# A nanobody against an eL8/eL30-family ribosomal protein

The starting design was a 126-residue nanobody set against a ribosomal protein eL8/eL30/eS12/Gadd45 domain-containing protein from Lactobacillales. All structures and binding effects here were predicted by computation, not measured in a laboratory.

Target: MSKYVKYLQLMGLAQRAGKLLSGTEGVMKALRSGQVRLVIAAEDLSESARRNLEAKCQQANVAFMQLATSEEISQALGKKRSVLALTDQGFAKSFLKSKGHTTMQ

Starting binder: QVQLQESGGGLVQAGGSLRLSCAASGGTSEIRSIAWFRQAPGKAREFAAGIGWRSDSTDYEDSVKGRFTISRDNAKNTMYLQMNSLKPEDTAVYYCAASPFPIRTGWSLPELYNYWGKGTQVTVSS

Modelled complex:
């Protein structure tokens, strides 16, 4: 069982709500236009892709983190993906407050 | 239940050095990033330095870069902040903060951190 289950579920929800972009081209476009609230990439992203994404997120002042595998992210989104961006503050806040390792209150 | 305990604060003259420690306990397997924040009297809490728990990722606030060095000892579940060339403006309560996220950018955003210590006072006299 993935320790990222709740995070992956939130990814699926954000995508169904139209509040998530995925794929390198889409994420880079959204970063340039200031639409991105949080960038997430797979832990197994290549080092060159990670460095490029990190530089763009730093330029845009957007938080970037790596979690889960490309396979786990792809399953959550229903297509082969290793990079995504949350474009809604509410989903970004819920994602950051979610504890994939904690019980409900 | 990650718990964070800071130590090493105190009074020091300008130009001096201090080493802060943050001991982590409880569900430390949840920690992926850990950082120091500081809050001077009457000011907002601000990021000072951060380090990946198992990665080479680090970041420093510009005002401390070159003077502060963050490090960790995972065998002891402890993070350190070596503070050299201290200035009166470094006077603050220093907080240890831990995140379940492997942060690459945006270290200064407090919402990335789920666990916070009680803080330790650093006072730099001129």

Numbering runs sequentially along each chain, not by an antibody scheme. The binder's CDR3 loop lay along a target strand, with Pro102 making a backbone hydrogen bond to the target's Gln66, and Arg104 and Thr105 doing so to its Phe64. The binder's Phe101 and Leu112 rested on hydrophobic side chains nearby, while CDR1 approached the target's Lys3 and His101.

Each variant was made from, and compared with, the best design so far, called the parent. All edits were to the binder.

## The strand edge and neighbouring helix

The first variant combined R104V and S108G. Arg104 had packed on the target's Arg50, Glu54 and Phe64 and hydrogen-bonded to Gln66, while Ser108 had no steady contact. From what the model said, the pair likely had no effect on binding. Val104 kept the backbone bond and packed on Glu54 and Phe64, and Gly108 stayed clear of the target.

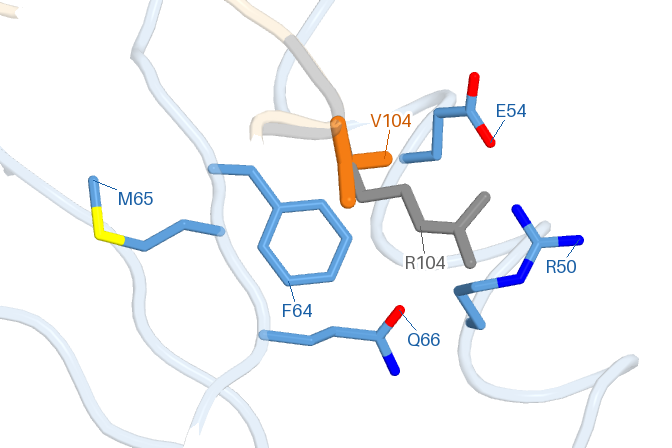
R104V beside the target's Arg50, Glu54, Phe64 and Gln66, with the old side chain gray, the new one orange and target residues blue. Dashes in these pictures mark polar contacts in a single prediction; the description keeps to bonds found in a majority of the models.

R104V was then tried alone, again removing a positive charge near the target's Arg50. Predicted binding was flat against the parent. Valine packed on the target's Glu54, Phe64, Met65 and Gln66, and relief from repulsion may have offset the lost side-chain hydrogen bond.

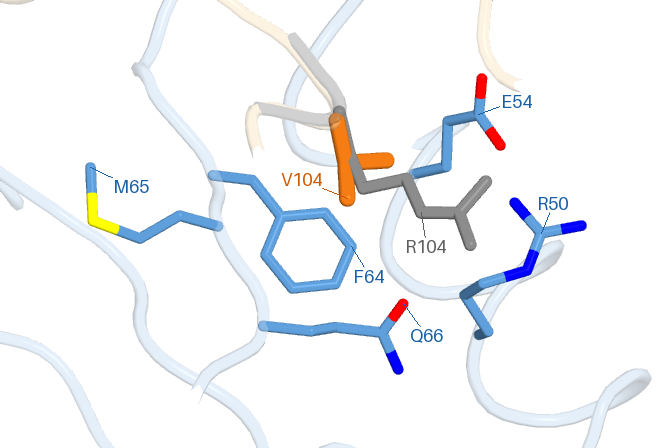
R104V with the target's Arg50, Glu54, Phe64, Met65 and Gln66.

Next, R104V was joined by S57R, at a CDR2 serine with no steady contact. The computed verdict was a probable gain in affinity, and this variant became the parent. Since R104V alone had been neutral, Arg57 probably made the difference. Its only notable contact, a like-charge approach to the target's Arg50, did not explain why.

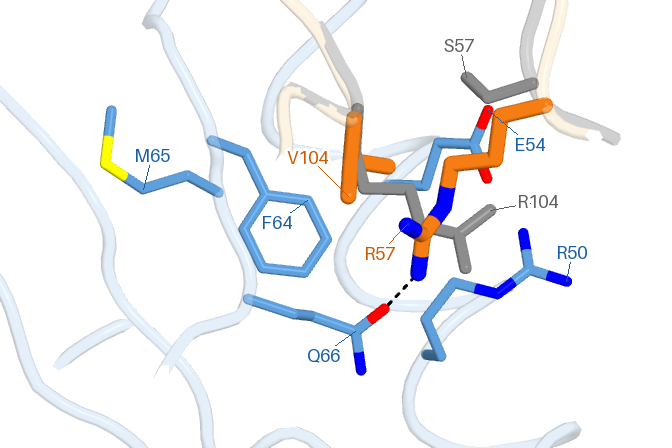
R104V and S57R with the target's Arg50, Glu54, Phe64 and Gln66.

## The flanks of the interface

R32D and L112I came together. In CDR1, Arg32 had packed on the target's Lys3 despite their shared charge, and Leu112 had touched its Ala63 and Leu96. The pair was expected to weaken the complex. Asp32 made no steady contact and Ile112 kept only Leu96, so either loss of packing could have mattered.

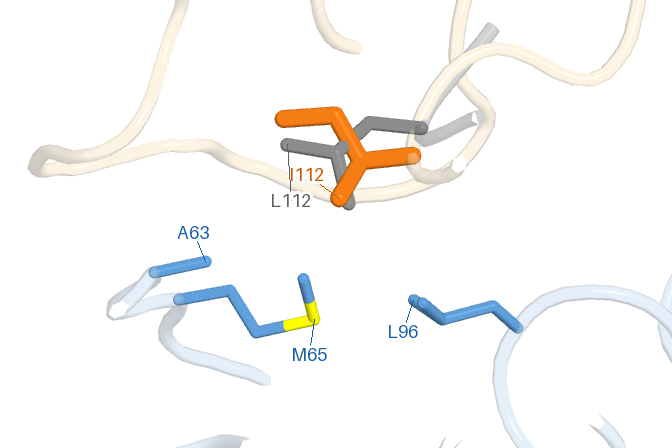
L112I near the target's Ala63, Met65 and Leu96.

G106M and Y115W changed a glycine that grazed the target's Ala63 and a tyrosine with no steady contact. Predicted binding worsened sharply. Met106 packed on the target's Asn61, Val62 and Ala63, while Trp115 stayed away. The loop may have needed glycine's flexibility, though neither edit was tested alone.

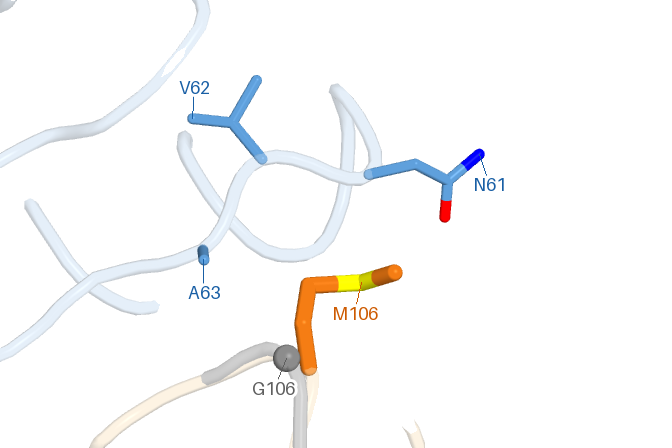
G106M beside the target's Asn61, Val62 and Ala63.

E30D and L112W altered Glu30, which brushed the target's His101, and Leu112, on its Ala63 and Leu96. According to the model, they likely diminished binding greatly. Asp30 lost contact, Trp112 spread onto the target's Leu38, Phe64 and Met65, and the binder's Phe101 left the target's Phe95. The bulky indole may have shifted the loop, but the edits were not separated.

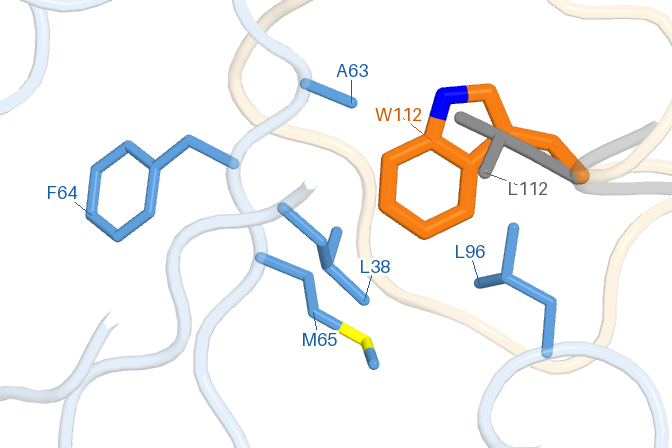
L112W among the target's Leu38, Ala63, Phe64, Met65 and Leu96.

R57K and P100G replaced the arginine near the target's Arg50 and a proline that skimmed its Tyr7. Predicted binding was down against the parent. Lys57 formed a salt bridge with the target's Glu54, Gly100 lost contact, and the binder's Phe101 traded the target's Phe95 for Leu67. A looser loop or the missing arginine may have outweighed the new bridge.

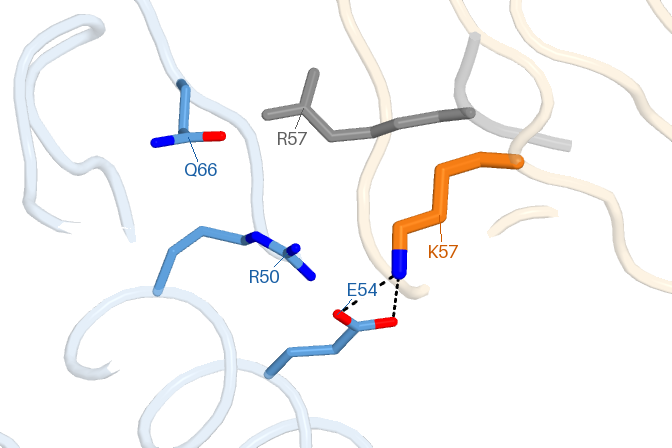
R57K with the target's Arg50, Glu54 and Gln66.

## CDR3 and the CDR1 rim

F101Y and T105R were paired. Phe101 had sat among the target's Tyr7, Met65, Phe95 and Leu96, while Thr105 had packed on Glu54 and Phe64 and bonded to the backbone of Val62 and Phe64. The prediction was a large loss in affinity, and the model could not place the binder reliably. A hydroxyl in a hydrophobic pocket or a long charged chain at the strand could each have been responsible.

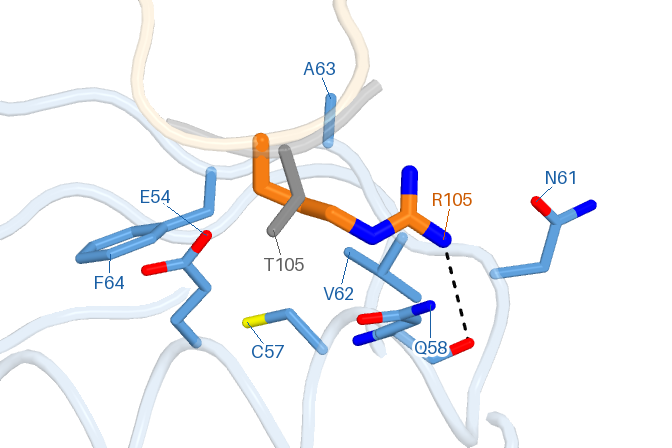
T105R with the target's Glu54, Cys57, Gln58, Val62 and Phe64.

R32I alone replaced the arginine lying against the target's Lys3. It was expected to weaken the complex. Like aspartate earlier, isoleucine made no steady contact, which suggested that arginine's reach mattered more than the apparent charge clash.

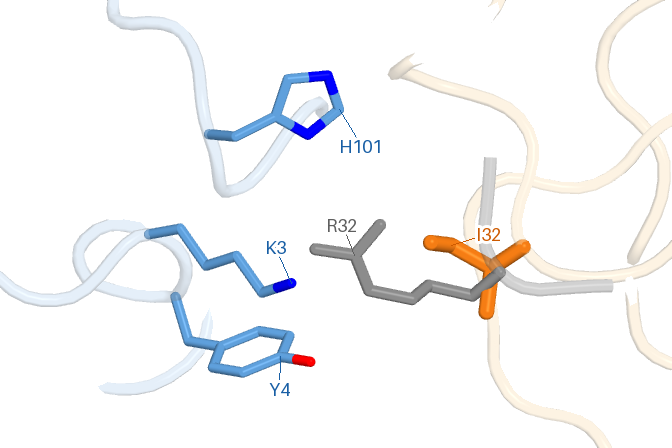
R32I near the target's Lys3, Tyr4 and His101.

I103F and E111Q changed residues in light contact, Ile103 with the target's Phe64 and Met65, and Glu111 with its Leu96. Computed binding worsened greatly. No trustworthy arrangement of the complex emerged, so contacts could not show the cause.

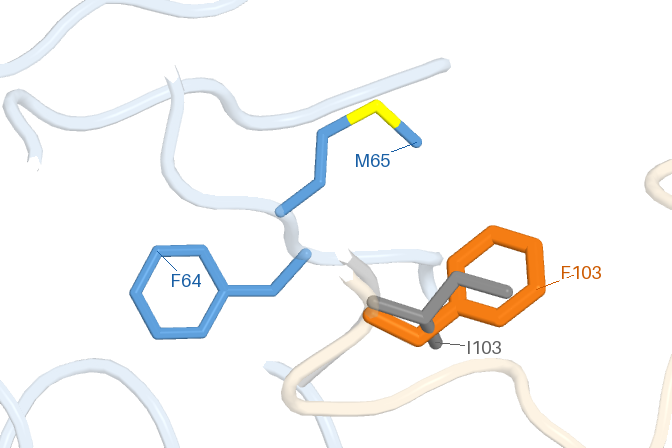
I103F beside the target's Phe64 and Met65.

V104P replaced the valine that packed along the target strand and paired with its Phe64 backbone. From what the model said, it likely diminished binding severely, and the binder's position became uncertain. Proline lacks the amide hydrogen that arginine and valine both offer, so it probably broke the strand pairing.

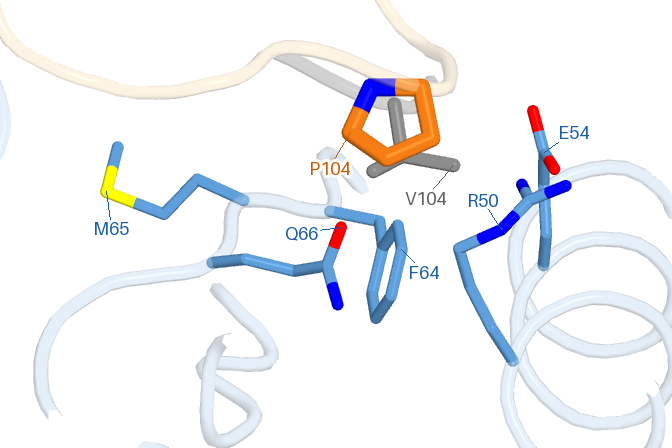
V104P with the target's Arg50, Glu54, Phe64, Met65 and Gln66.

F101A removed the ring that lay among the target's Tyr7, Met65, Phe95 and Leu96. Predicted binding was far down against the parent. Alanine reached only Met65, implying that filling this pocket was a major anchor.

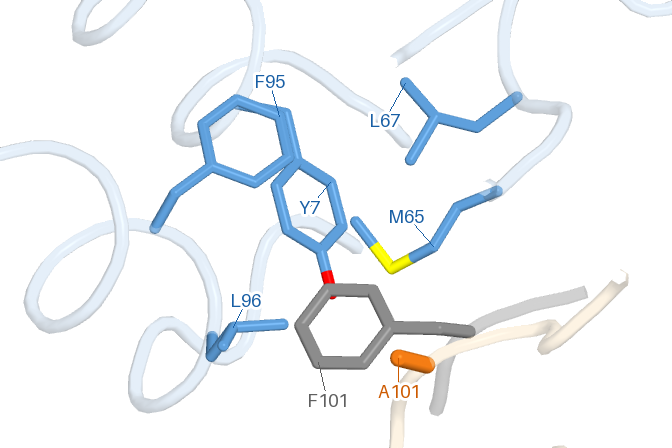
F101A with the target's Tyr7, Met65, Leu67, Phe95 and Leu96.

E30S shortened the glutamate that brushed the target's His101. The computed reading was probably no real difference. Serine touched His101 just as lightly, and the binder's Arg32 now packed on it, so the acid at position 30 seemed dispensable.

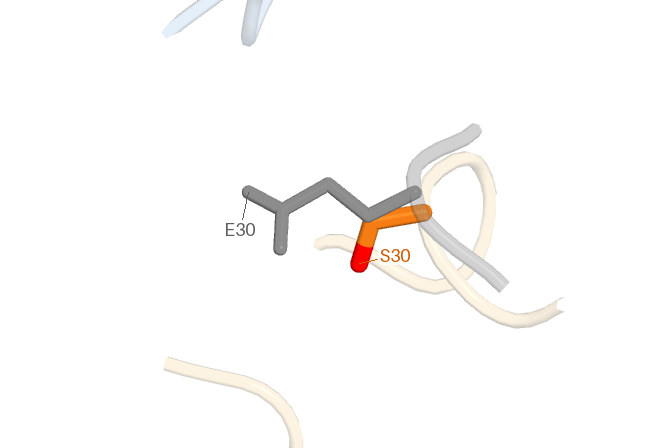
E30S, with no target residue close enough to be drawn.

## Along the target strand

P102Q replaced a proline that packed on the target's Gln66 and Leu67 and bonded to the Gln66 backbone. It was expected to strengthen the complex, and it was carried into the parent. Gln102 kept the backbone bond and added a side-chain hydrogen bond to Gln66, a natural partner for an amide.

Elsewhere, the binder's Ser29 made a backbone hydrogen bond to the target's Lys3, Arg32 formed a salt bridge with Glu43, and Phe101 reached Leu67, although Val104 left Met65. The gain probably reflected both the new bond and this resettling.

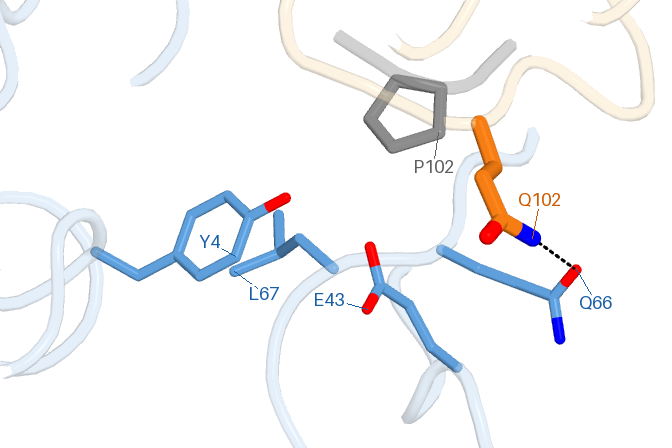
P102Q with the target's Tyr4, Glu43, Gln66 and Leu67.

E30T and T105N followed. Glu30 had grazed the target's Lys3 and Thr103, while Thr105 had packed on its Glu54, Gln58 and Phe64 and bonded to the strand. Predicted binding held, and the parent stayed. Thr30 remained peripheral, and Asn105 packed on the target's Cys57 and Gln58, keeping backbone pairing with Phe64 and a bond to Val62. A salt bridge from the binder's Arg57 to the target's Glu54 may have balanced contacts lost by the binder's Ser29 and Leu112.

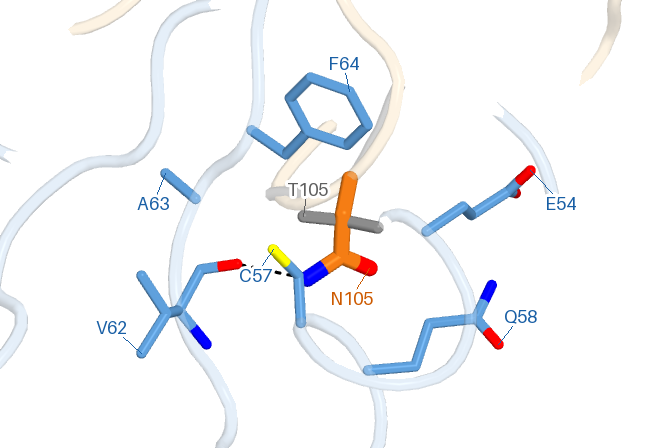
T105N with the target's Glu54, Cys57, Gln58, Val62 and Phe64.

T105L removed the threonine hydroxyl that bonded to the target's Val62 and Phe64 backbone. The model indicated that it likely had no effect on binding, so it was not kept. Leucine retained the backbone pairing and packed on the target's Glu54, Cys57, Gln58 and Phe64. Packing could apparently stand in for the side-chain hydrogen bonds.

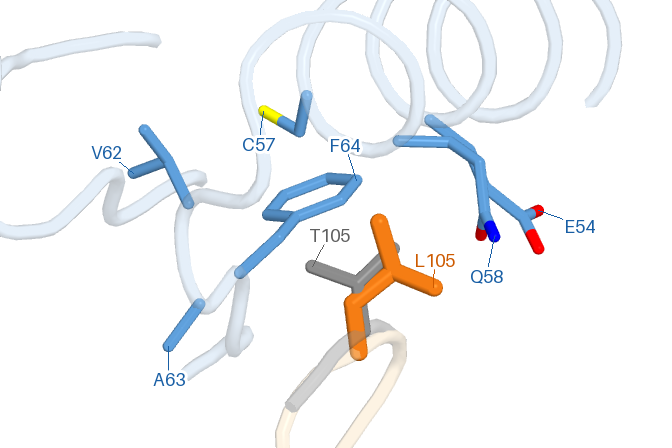
T105L with the target's Glu54, Cys57, Gln58, Val62 and Phe64.

Q102P and V104Y changed the glutamine bonded to the target's Gln66 and the valine on its Arg50, Glu54, Phe64 and Gln66. Computed binding was far down against the parent. Tyr104 kept valine's contacts and hydrogen-bonded to Gln66, but Pro102 lost its side-chain bond, and the binder's links to the target's Lys3, Glu43 and Phe95 gave way. Reversing the earlier gain probably contributed, and tyrosine's bulk may have added to it.

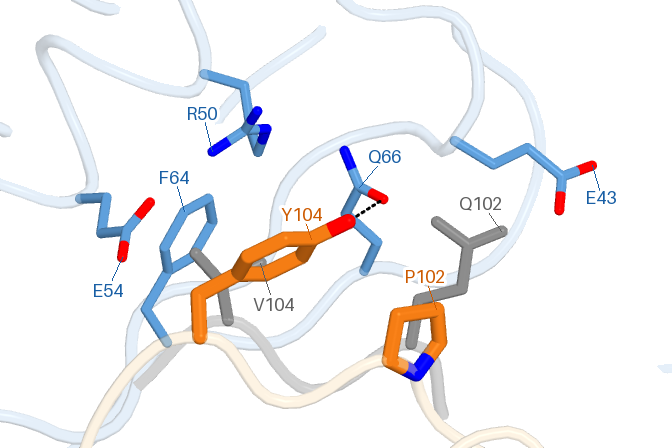
V104Y and Q102P with the target's Glu43, Arg50, Glu54, Phe64 and Gln66.

E111D and L112Y altered a glutamate skimming the target's Leu96 and the leucine on its Met65 and Leu96. The prediction was probably no real difference, and the parent stayed. Asp111 formed a salt bridge with the target's Lys97, and Tyr112 kept leucine's packing while bonding to the Phe64 backbone. These gains may have been cancelled as the binder's Phe101 left the target's Phe95 and Thr105 left its Gln58.

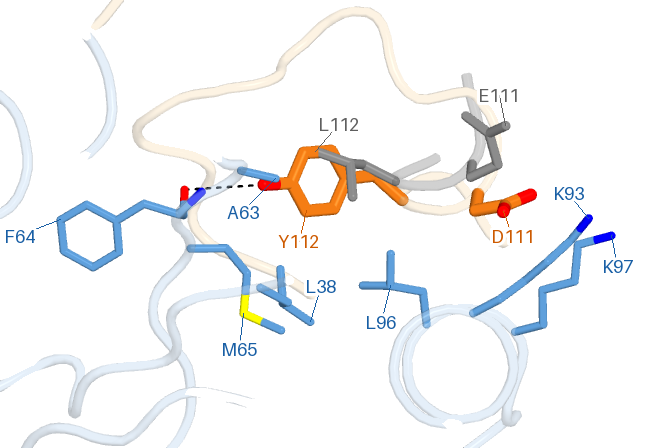
L112Y and E111D with the target's Phe64, Met65, Leu96 and Lys97.

## The interface as a whole

The best design carried S57R, P102Q and R104V. It was predicted to bind far better than the start, with a confidently modelled interface.

Final binder: QVQLQESGGGLVQAGGSLRLSCAASGGTSEIRSIAWFRQAPGKAREFAAGIGWRSDRTDYEDSVKGRFTISRDNAKNTMYLQMNSLKPEDTAVYYCAASPFQIVTGWSLPELYNYWGKGTQVTVSS

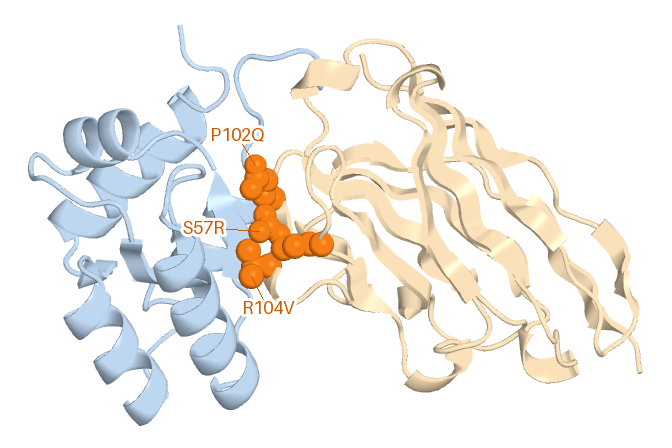
The final complex, with the target pale blue, the binder pale orange and the side chains that differ from the start as orange spheres.

The predictions favored a CDR3 that paired its backbone with the target's Phe64 and Gln66 and placed Phe101 in the pocket of the target's Tyr7, Met65, Leu67, Phe95 and Leu96. Along that strand, they preferred glutamine at binder position 102, accepted valine or arginine at 104, and tolerated moderately sized neutral side chains at 105.

Around this core, they favored arginines at binder positions 32 and 57, which ended up reaching the target's Glu43 and Gln66 respectively, despite like charges nearby. Leucine suited position 112, as did tyrosine alongside Asp111, and position 30 needed no acid.

The clearest things to avoid were alanine at 101, proline at 104 and isoleucine at 32. Added bulk at 103, 104 or 106, tyrosine at 101, arginine at 105 and tryptophan at 112 were also suspect, though each was tried only with another edit. Extra contacts alone did not ensure better predicted binding, and they often came with a loss of the binder's Phe101 packing on the target's Phe95.